The binder covers a patch of a DUF4265 domain-containing protein from Micromonospora, made up of several strands, the neighbouring loops and the target's N-terminal stretch. It is a 67-residue helical minibinder that meets this surface mainly with its first and third helices. All structures and effects on binding here are computed rather than measured, so they may be mistaken.

Target sequence: MAGAVYINHLDPLGKNAPYQIAMVDLTYAGLPGQVEQLCLNSLDDRRFRIACIPFCAYGLAYLDEVVLDPEGVFVQNLVAFSGNRVLRALVHEGGGDSADEVCGSIKSVAADLGLGVEMHGERFLAFDIPRDVDVRQLVDVMASWASRGALNFEWSDVRSFVYSRG

Starting binder: SPANEAVQLMFQAIGYLDMVKDDKEKLKEKAKEFKPQFEKKKEKYKDKELAVEINQDGINLAEEALK

Folding the sequences together gives this model.
């Protein structure tokens, strides 16, 4: 853990502060030496509901229910799916397209669909996708930008959540 | 738990330092406020390996901000 880089949620989608904060080790997400601090709301003394849109953790979504390890530090298990999904994008700098234009384009489409969004920095965006929302328009615009090399995007559930921590 | 206390303090420190990141005087001021808190918890829970590790990360965060 020493020397870890901490990715946190400064403006979580869920607005029911105060939060319980717990971490996900990002080694299995391809980000060794990094952790994501998730904002959680307590449901009872063992279960918590995710109050943010995970940026890097796989297999976790807004409103999913989890349990923590015995010390209350790391997310240990996903115990109930909310049915929501996460679609997230990293917008590249230095390409032929303006990063501001690309970010604005995809946020505008997401806003038209009524989707919640969180940003990490200026170019990493995560969208909450409720189960009954048709997001083909958002995926299409992201795919169009991706074909130009302007961004990469993914669903967070292309991999299941895996607990990793010593 | 001691490790959970360190996680909570780290979350607060990152949030406050980000809030003032563009003002070097305020950034250093906030870093000076958080560093002793991490140091105190690291010593208080010196027998708890995970708590020591997270509090050390907090010390390092504050020291970087003081540069």
């Amino acid at each position: 853990m020493a020397g870890a880089v901490y990715i946190n949620h400064l403006d979580p989608l869920g607005k029911n502060a105060p939060y319980q904060i717990a971490m996900v080790d990002l080694t299995y997400a391809g980000l060794p030496g990094q952790v994501e601090q998730l904002c959680l709301n307590s449901l009872d003394d063992r279960r918590f509901r995710i109050a943010c849109i995970p940026f890097c953790a796989y297999g976790l979504a807004y409103l999913d229910e989890v349990v923590l390890d015995p010390e209350g530090v790391f997310v240990q298990n996903l115990v109930a799916f909310s049915g929501n999904r996460v679609l997230r994008a990293l917008v590249h700098e230095g390409g032929g397209d303006s990063a501001d234009e690309v970010c604005g384009s995809i946020k505008s489409v997401a806003a038209d669909l009524g989707l919640g969004v969180e940003m990490h920095g200026e170019r990493f965006l995560a969208f909450d996708i409720p189960r009954d929302v048709d997001v083909r328009q958002l995926v299409d615009v992201m795919a169009s930008w991706a074909s130009r090399g302007a961004l990469n995007f993914e669903w967070s559930d292309v991999r299941s959540f895996v607990y990793s921590r010593g | 738990s001691p490790a959970n206390e360190a996680v909570q303090l780290m979350f607060q420190a990152i949030g406050y330092l980000d809030m003032v990141k563009d003002d070097k005087e305020k950034l250093k001021e906030k870093a000076k406020e958080f560093k002793p808190q991490f140091e105190k918890k690291k010593e208080k829970y010196k027998d708890k390996e995970l708590a020591v590790e997270i509090n050390q990360d907090g010390i390092n965060l504050a020291e970087e901000a003081l540069k």

Each design is built from, and compared with, the best one so far, which I call the working design.

## Design 1: D57K

D57K, in helix 3, is predicted to weaken binding. The aspartate hydrogen-bonds to target Y6 and the backbone of target G3, and no reliable bound structure emerges with lysine. A long, positive side chain probably cannot replace a short hydrogen-bond acceptor here, and D57 stays.

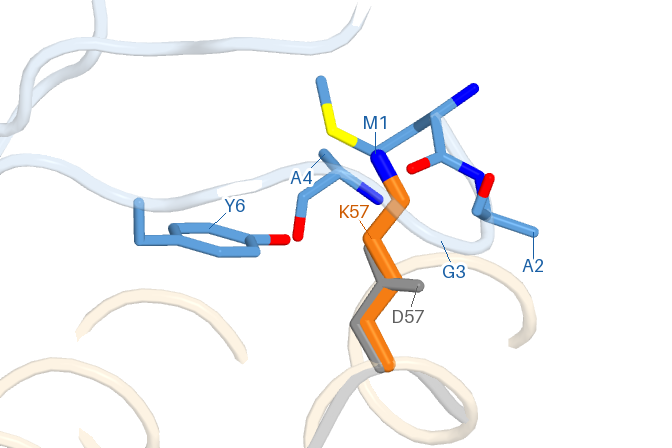
D57K overlaid on the earlier pose near target G3 and Y6, with the old side chain gray, the new one orange and target residues blue. In every panel, a dashed line is a polar contact in that particular model; a bond that most other predictions lack is treated as absent in the text.

## Design 2: I14Q

With I14Q in helix 1, the binder is predicted to bind much more tightly. Isoleucine only rests against target Y6 and N8, while glutamine hydrogen-bonds to target N8 and Q37. Both are amides, so a partner that can donate and accept hydrogen bonds likely suits them better than a hydrocarbon. Binder F11 also gains contact with target L10. This becomes the working design.

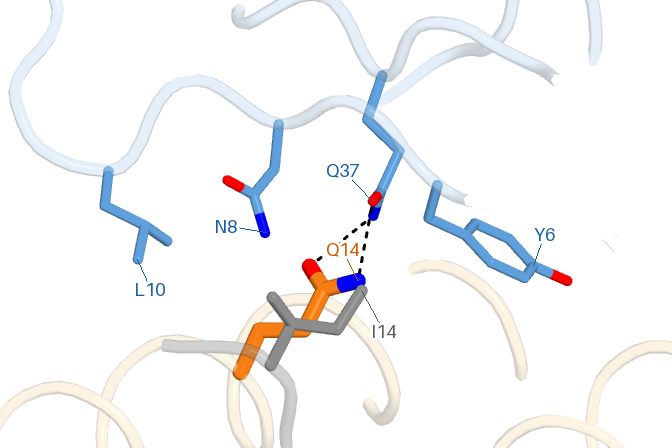
I14Q with target Y6, N8, L10 and Q37.

## Design 3: V7I and Q14D

Two helix 1 swaps, V7I and Q14D, together rank far lower and are dropped. The complex can no longer be modelled with confidence. Isoleucine may crowd the spot where valine meets target I21 and M23, or aspartate, shorter and unable to donate hydrogen bonds, may fail to bridge target N8 and Q37.

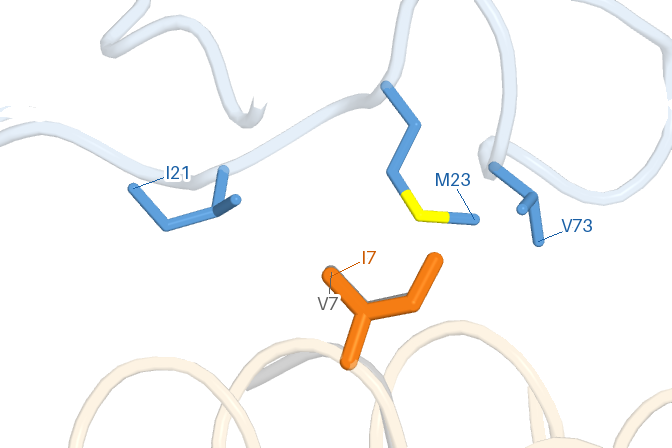
V7I with target I21, M23 and V73.

## Design 4: D18E

D18E is predicted to be harmless, with no real gain. Either acid, at this point further along helix 1, leans on target L10, so the extra methylene seems to add little. The working design keeps D18.

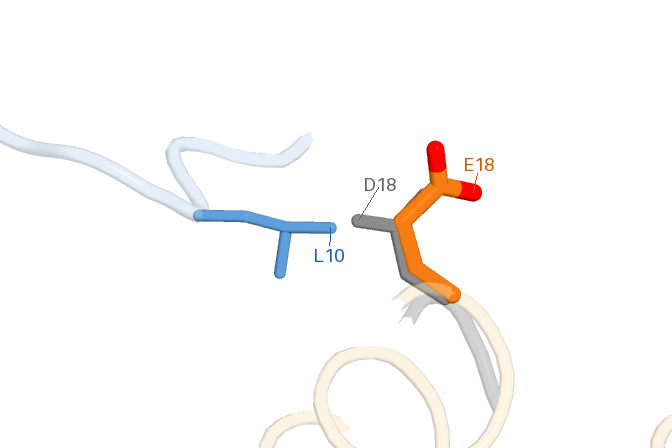
D18E beside target L10.

## Design 5: Q8I and D57W

The design carrying Q8I in helix 1 and D57W in helix 3 is expected to be a far weaker binder. Its placement on the target is uncertain. Isoleucine cannot make glutamine's hydrogen bond to the backbone of target I21, and tryptophan puts a bulky ring where aspartate bonds to target G3 and Y6. Either could be responsible, and neither is kept.

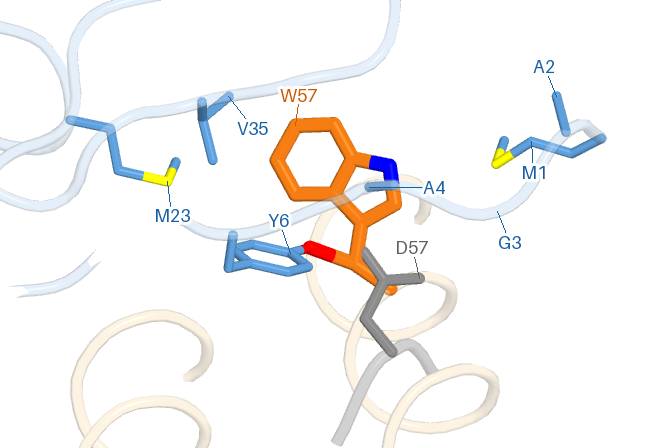
D57W among target residues including G3, Y6 and M23.

## Design 6: S1A, Q8E and L50H

Combining S1A at the N-terminus, Q8E in helix 1 and L50H in helix 3 is predicted to be very harmful. With no dependable pose, only the old contacts offer clues. Alanine lacks the hydroxyl of S1, which bonds to the backbone of target E71. Glutamate lacks the donor group of Q8, and histidine is more polar than the leucine lying against target M1 and V73. The set is discarded without a clear culprit.

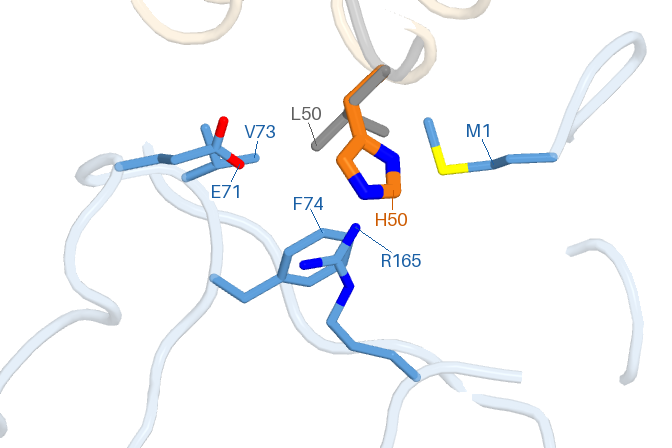
L50H overlaid on the earlier pose near target M1, V73 and F74.

## Design 7: M10W

On its own, M10W in helix 1 ranks far lower. Methionine lies against target Y6, and with tryptophan the binder finds no convincing position. The large, rigid ring probably does not fit the space beside that tyrosine, so the swap is left behind.

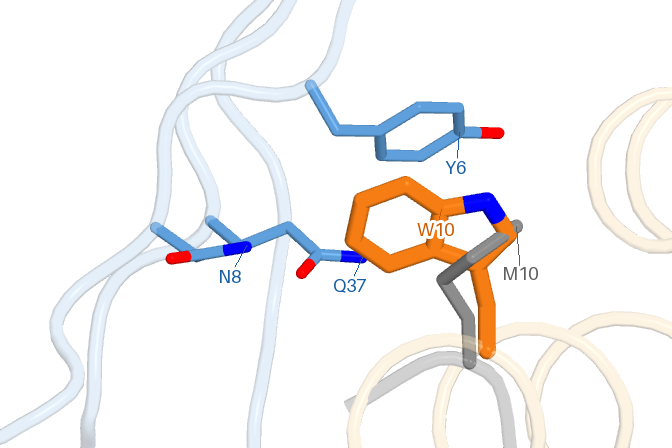
M10W with target Y6, N8 and Q37.

## Design 8: M10L and K48N

M10L, together with K48N in the loop before helix 3, is predicted to strengthen binding. Leucine keeps the contact with target Y6, and asparagine hydrogen-bonds to target E71 where lysine had no consistent partner. Binder Q14 loses some close contact with target N8 but stays hydrogen-bonded to it. The gain could come from a less flexible hydrophobic side chain, the new bond, or both. Both swaps enter the working design.

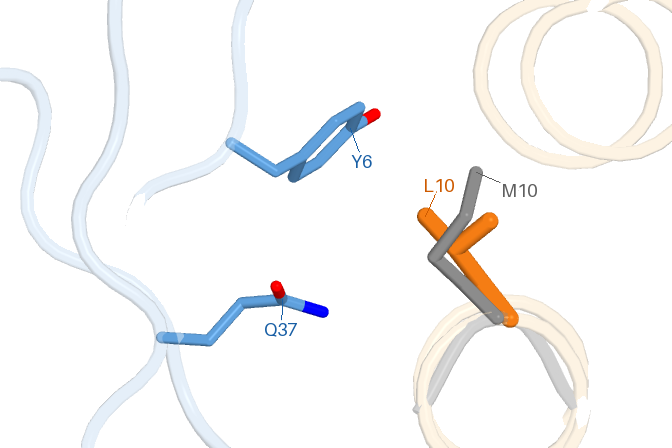
M10L with target Y6 and Q37.

## Design 9: Q14I and N55L

Pairing Q14I with N55L in helix 3 is predicted to weaken binding sharply. Isoleucine touches target N8 but gives up the hydrogen bonds to N8 and Q37, and the bond from binder N48 to target E71 also disappears. Position 55 makes no lasting target contact with either residue. Given design 2, losing the glutamine is the likelier cause, though N55L may contribute. Neither is carried forward.

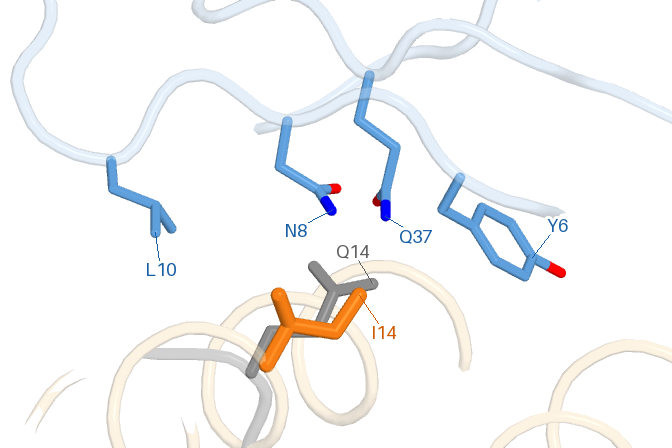
Q14I with target Y6, N8, L10 and Q37.

## Design 10: L10W and F11M

The adjacent helix 1 swaps L10W and F11M give what is expected to be a much weaker binder. No trustworthy complex is obtained. Tryptophan again replaces a smaller neighbour of target Y6, which may be enough in light of design 7. Methionine also removes a ring that touches target N8, H9, L10, Y19 and I21. The working design is unchanged.

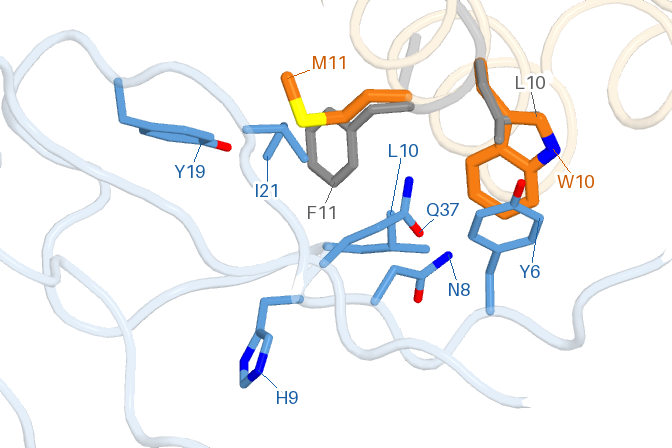
L10W and F11M overlaid on the earlier pose near target Y6, N8, L10 and I21.

## Design 11: L50K and A62V

L50K and A62V, both in helix 3, rank lower as a pair and are not kept. Leucine sits against target M1, V73 and F74, whereas lysine retains only F74, and binder F11 loses touch with target Y19. Position 62 stays off the interface. A charged side chain plausibly suits this hydrophobic patch poorly, although valine could affect the binder's own fold.

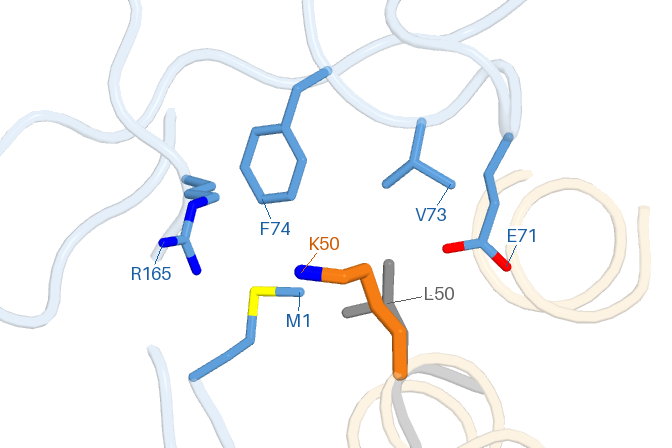
L50K with target M1, V73 and F74.

## Design 12: N4D and D57E

With N4D in helix 1 and D57E, the binder is predicted to bind far more weakly. Both look conservative, yet the bound structure becomes uncertain. Aspartate lacks the donor group that N4 probably uses to bond to the backbone of target G72, and glutamate may be too long for the bonds to target G3 and Y6. The effects cannot be separated, and both original residues stay.

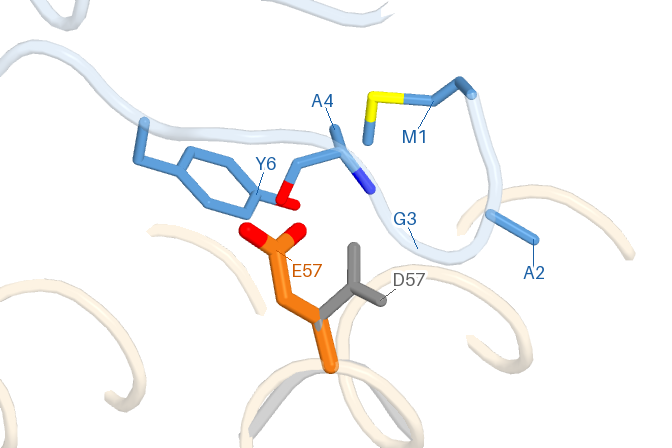
D57E overlaid on the earlier pose near target G3 and Y6.

## Design 13: F11M

Taken alone, F11M is predicted to be harmful. Methionine still reaches target N8, L10 and I21, but not H9 or Y19. A slim chain seems to cover this site less fully than a flat ring, so the working design retains phenylalanine.

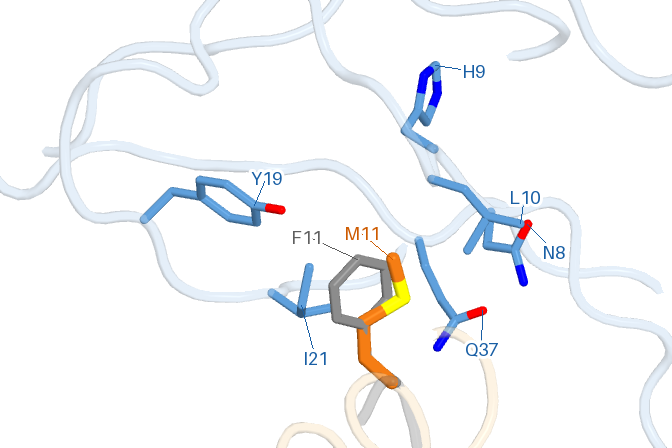
F11M with target N8, H9, L10, Y19 and I21.

## Design 14: E53V

E53V in helix 3 ranks about level with the working design. Glutamate touches target A2, and valine touches both A2 and M1. The added hydrophobic contact brings no evident benefit, perhaps because a chain end is mobile, and the swap is not adopted.

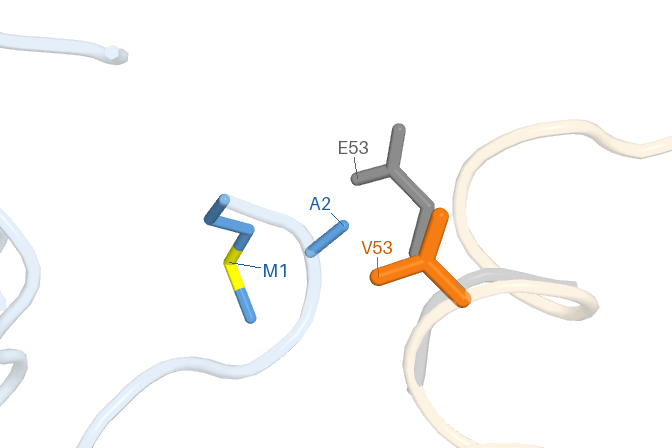
E53V beside target M1 and A2.

## Design 15: F11Y

F11Y ranks far lower. The binder is modelled in a different pose, with tyrosine against target Y58, W155, S156, V158 and R159 instead of the site around target L10 and I21. These contacts do not explain why one added hydroxyl should move it. The working design stands.

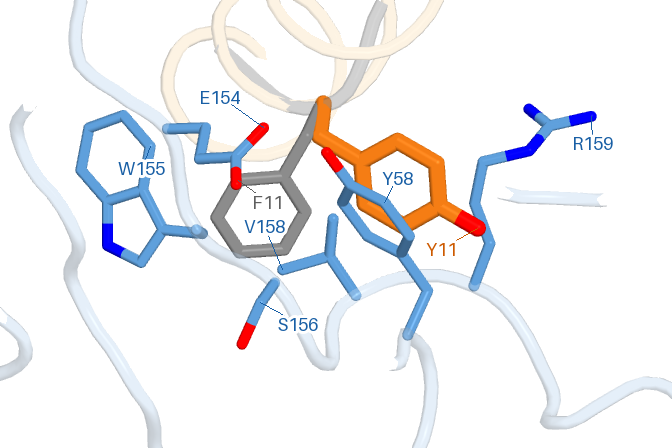
F11Y with the old binder overlaid on the new pose, near target Y58, W155, V158 and R159.

## Design 16: F11Y, G15F and E49K

F11Y, G15F in helix 1 and E49K in helix 3 are together predicted to strengthen binding. Tyrosine now occupies the original site, hydrogen-bonding to the backbone of target H9 and lying against target L10, I21 and C39. F15 covers target L10, which glycine only grazed, and binder Q14 regains close contact with target N8. K49 has no regular target partner.

Since F11Y alone ranks so low, its effect appears to depend on the accompanying swaps. Replacing glycine might steady helix 1, but that is not tested separately. All three join the working design.

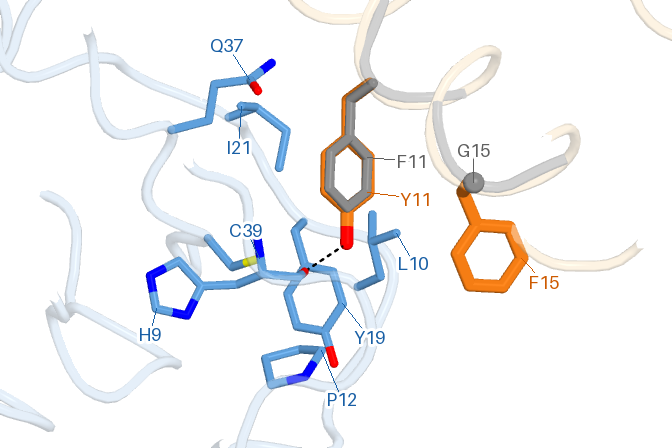
F11Y and G15F with target H9, L10, I21 and C39.

## Design 17: N4L, Q14N and L50V

The combination of N4L, Q14N and L50V is predicted to be strongly harmful. No credible pose results. Leucine cannot make the side-chain bond to target G72, asparagine may be too short to span target N8 and Q37, and valine has less reach toward target M1 and V73. Any of these could matter, and all are dropped.

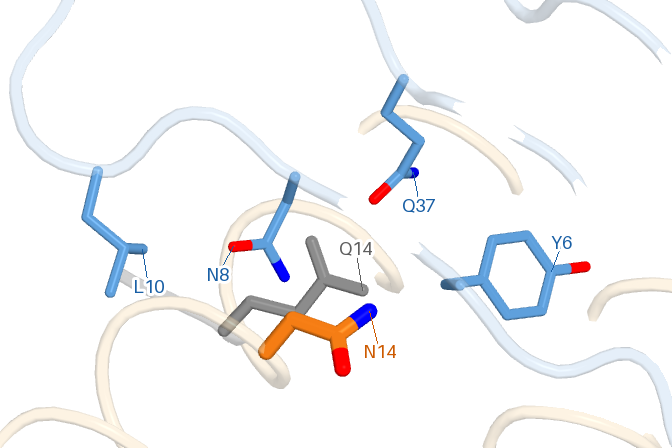
Q14N with target Y6, N8, L10 and Q37.

## Design 18: F15E

F15E is predicted to leave binding about the same. Glutamate only brushes target L10 and Y19. Binder Y11 trades its contact with target C39 for a hydrogen bond to Y19, and binder L50 reaches target F74, while Q14 sits less snugly against target N8. These shifts may offset one another, and the ring at position 15 appears dispensable. The working design keeps F15.

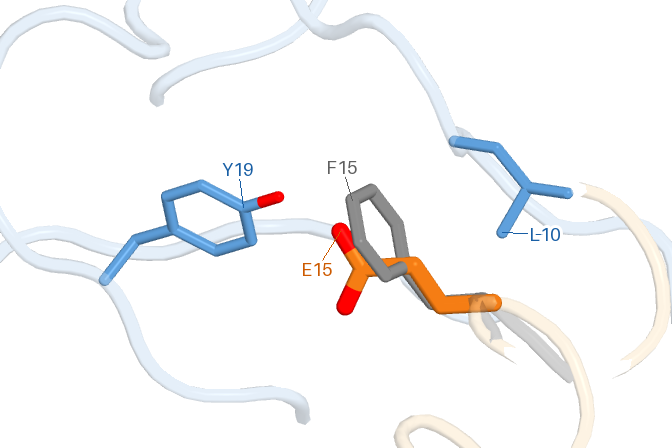
F15E beside target L10 and Y19.

## The final binder

Design 16 is the best overall, carrying M10L, F11Y, I14Q, G15F, K48N and E49K. It ranks far higher than the starting binder, and its interface is modelled with confidence.

Final sequence: SPANEAVQLLYQAQFYLDMVKDDKEKLKEKAKEFKPQFEKKKEKYKDNKLAVEINQDGINLAEEALK

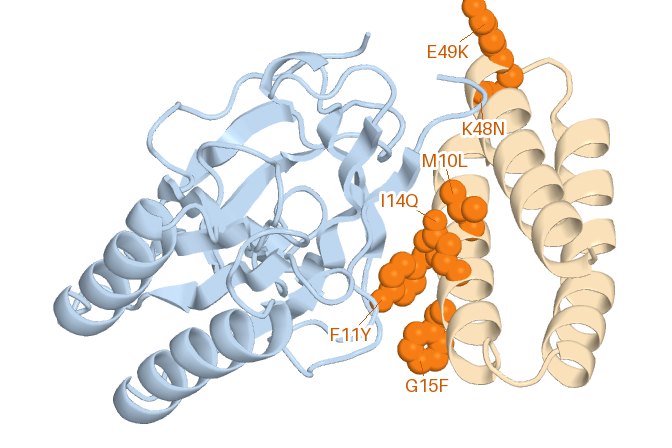
The whole final complex, with the target pale blue, the binder pale orange and the side chains that differ from the start as orange spheres.

On helix 1, the predictions most clearly favor glutamine at binder position 14, bridging target N8 and Q37. They favor a medium-sized hydrophobic residue at 10, against target Y6, and an aromatic ring at 11, near target H9, L10 and I21. Tyrosine there is favored only alongside the swaps at 15 and 49.

On helix 3, they favor aspartate at 57, bonding to target G3 and Y6, and leucine at 50, against target M1 and V73. Binder V7 adds hydrophobic contact with target I21 and M23, while S1, N4 and Q8 bond to the target's backbone. These are sensible to keep, though apart from 57 they are only changed in combinations. The bond from binder N48 to target E71 is not seen in the final interface, and positions 15, 18 and 53 tolerate the alternatives tried.

The predictions argue against tryptophan at 10, methionine at 11 and lysine at 57. With less certainty, they also disfavor a charge at 50, shortening Q14, lengthening D57 and removing the polar groups that reach the target's backbone.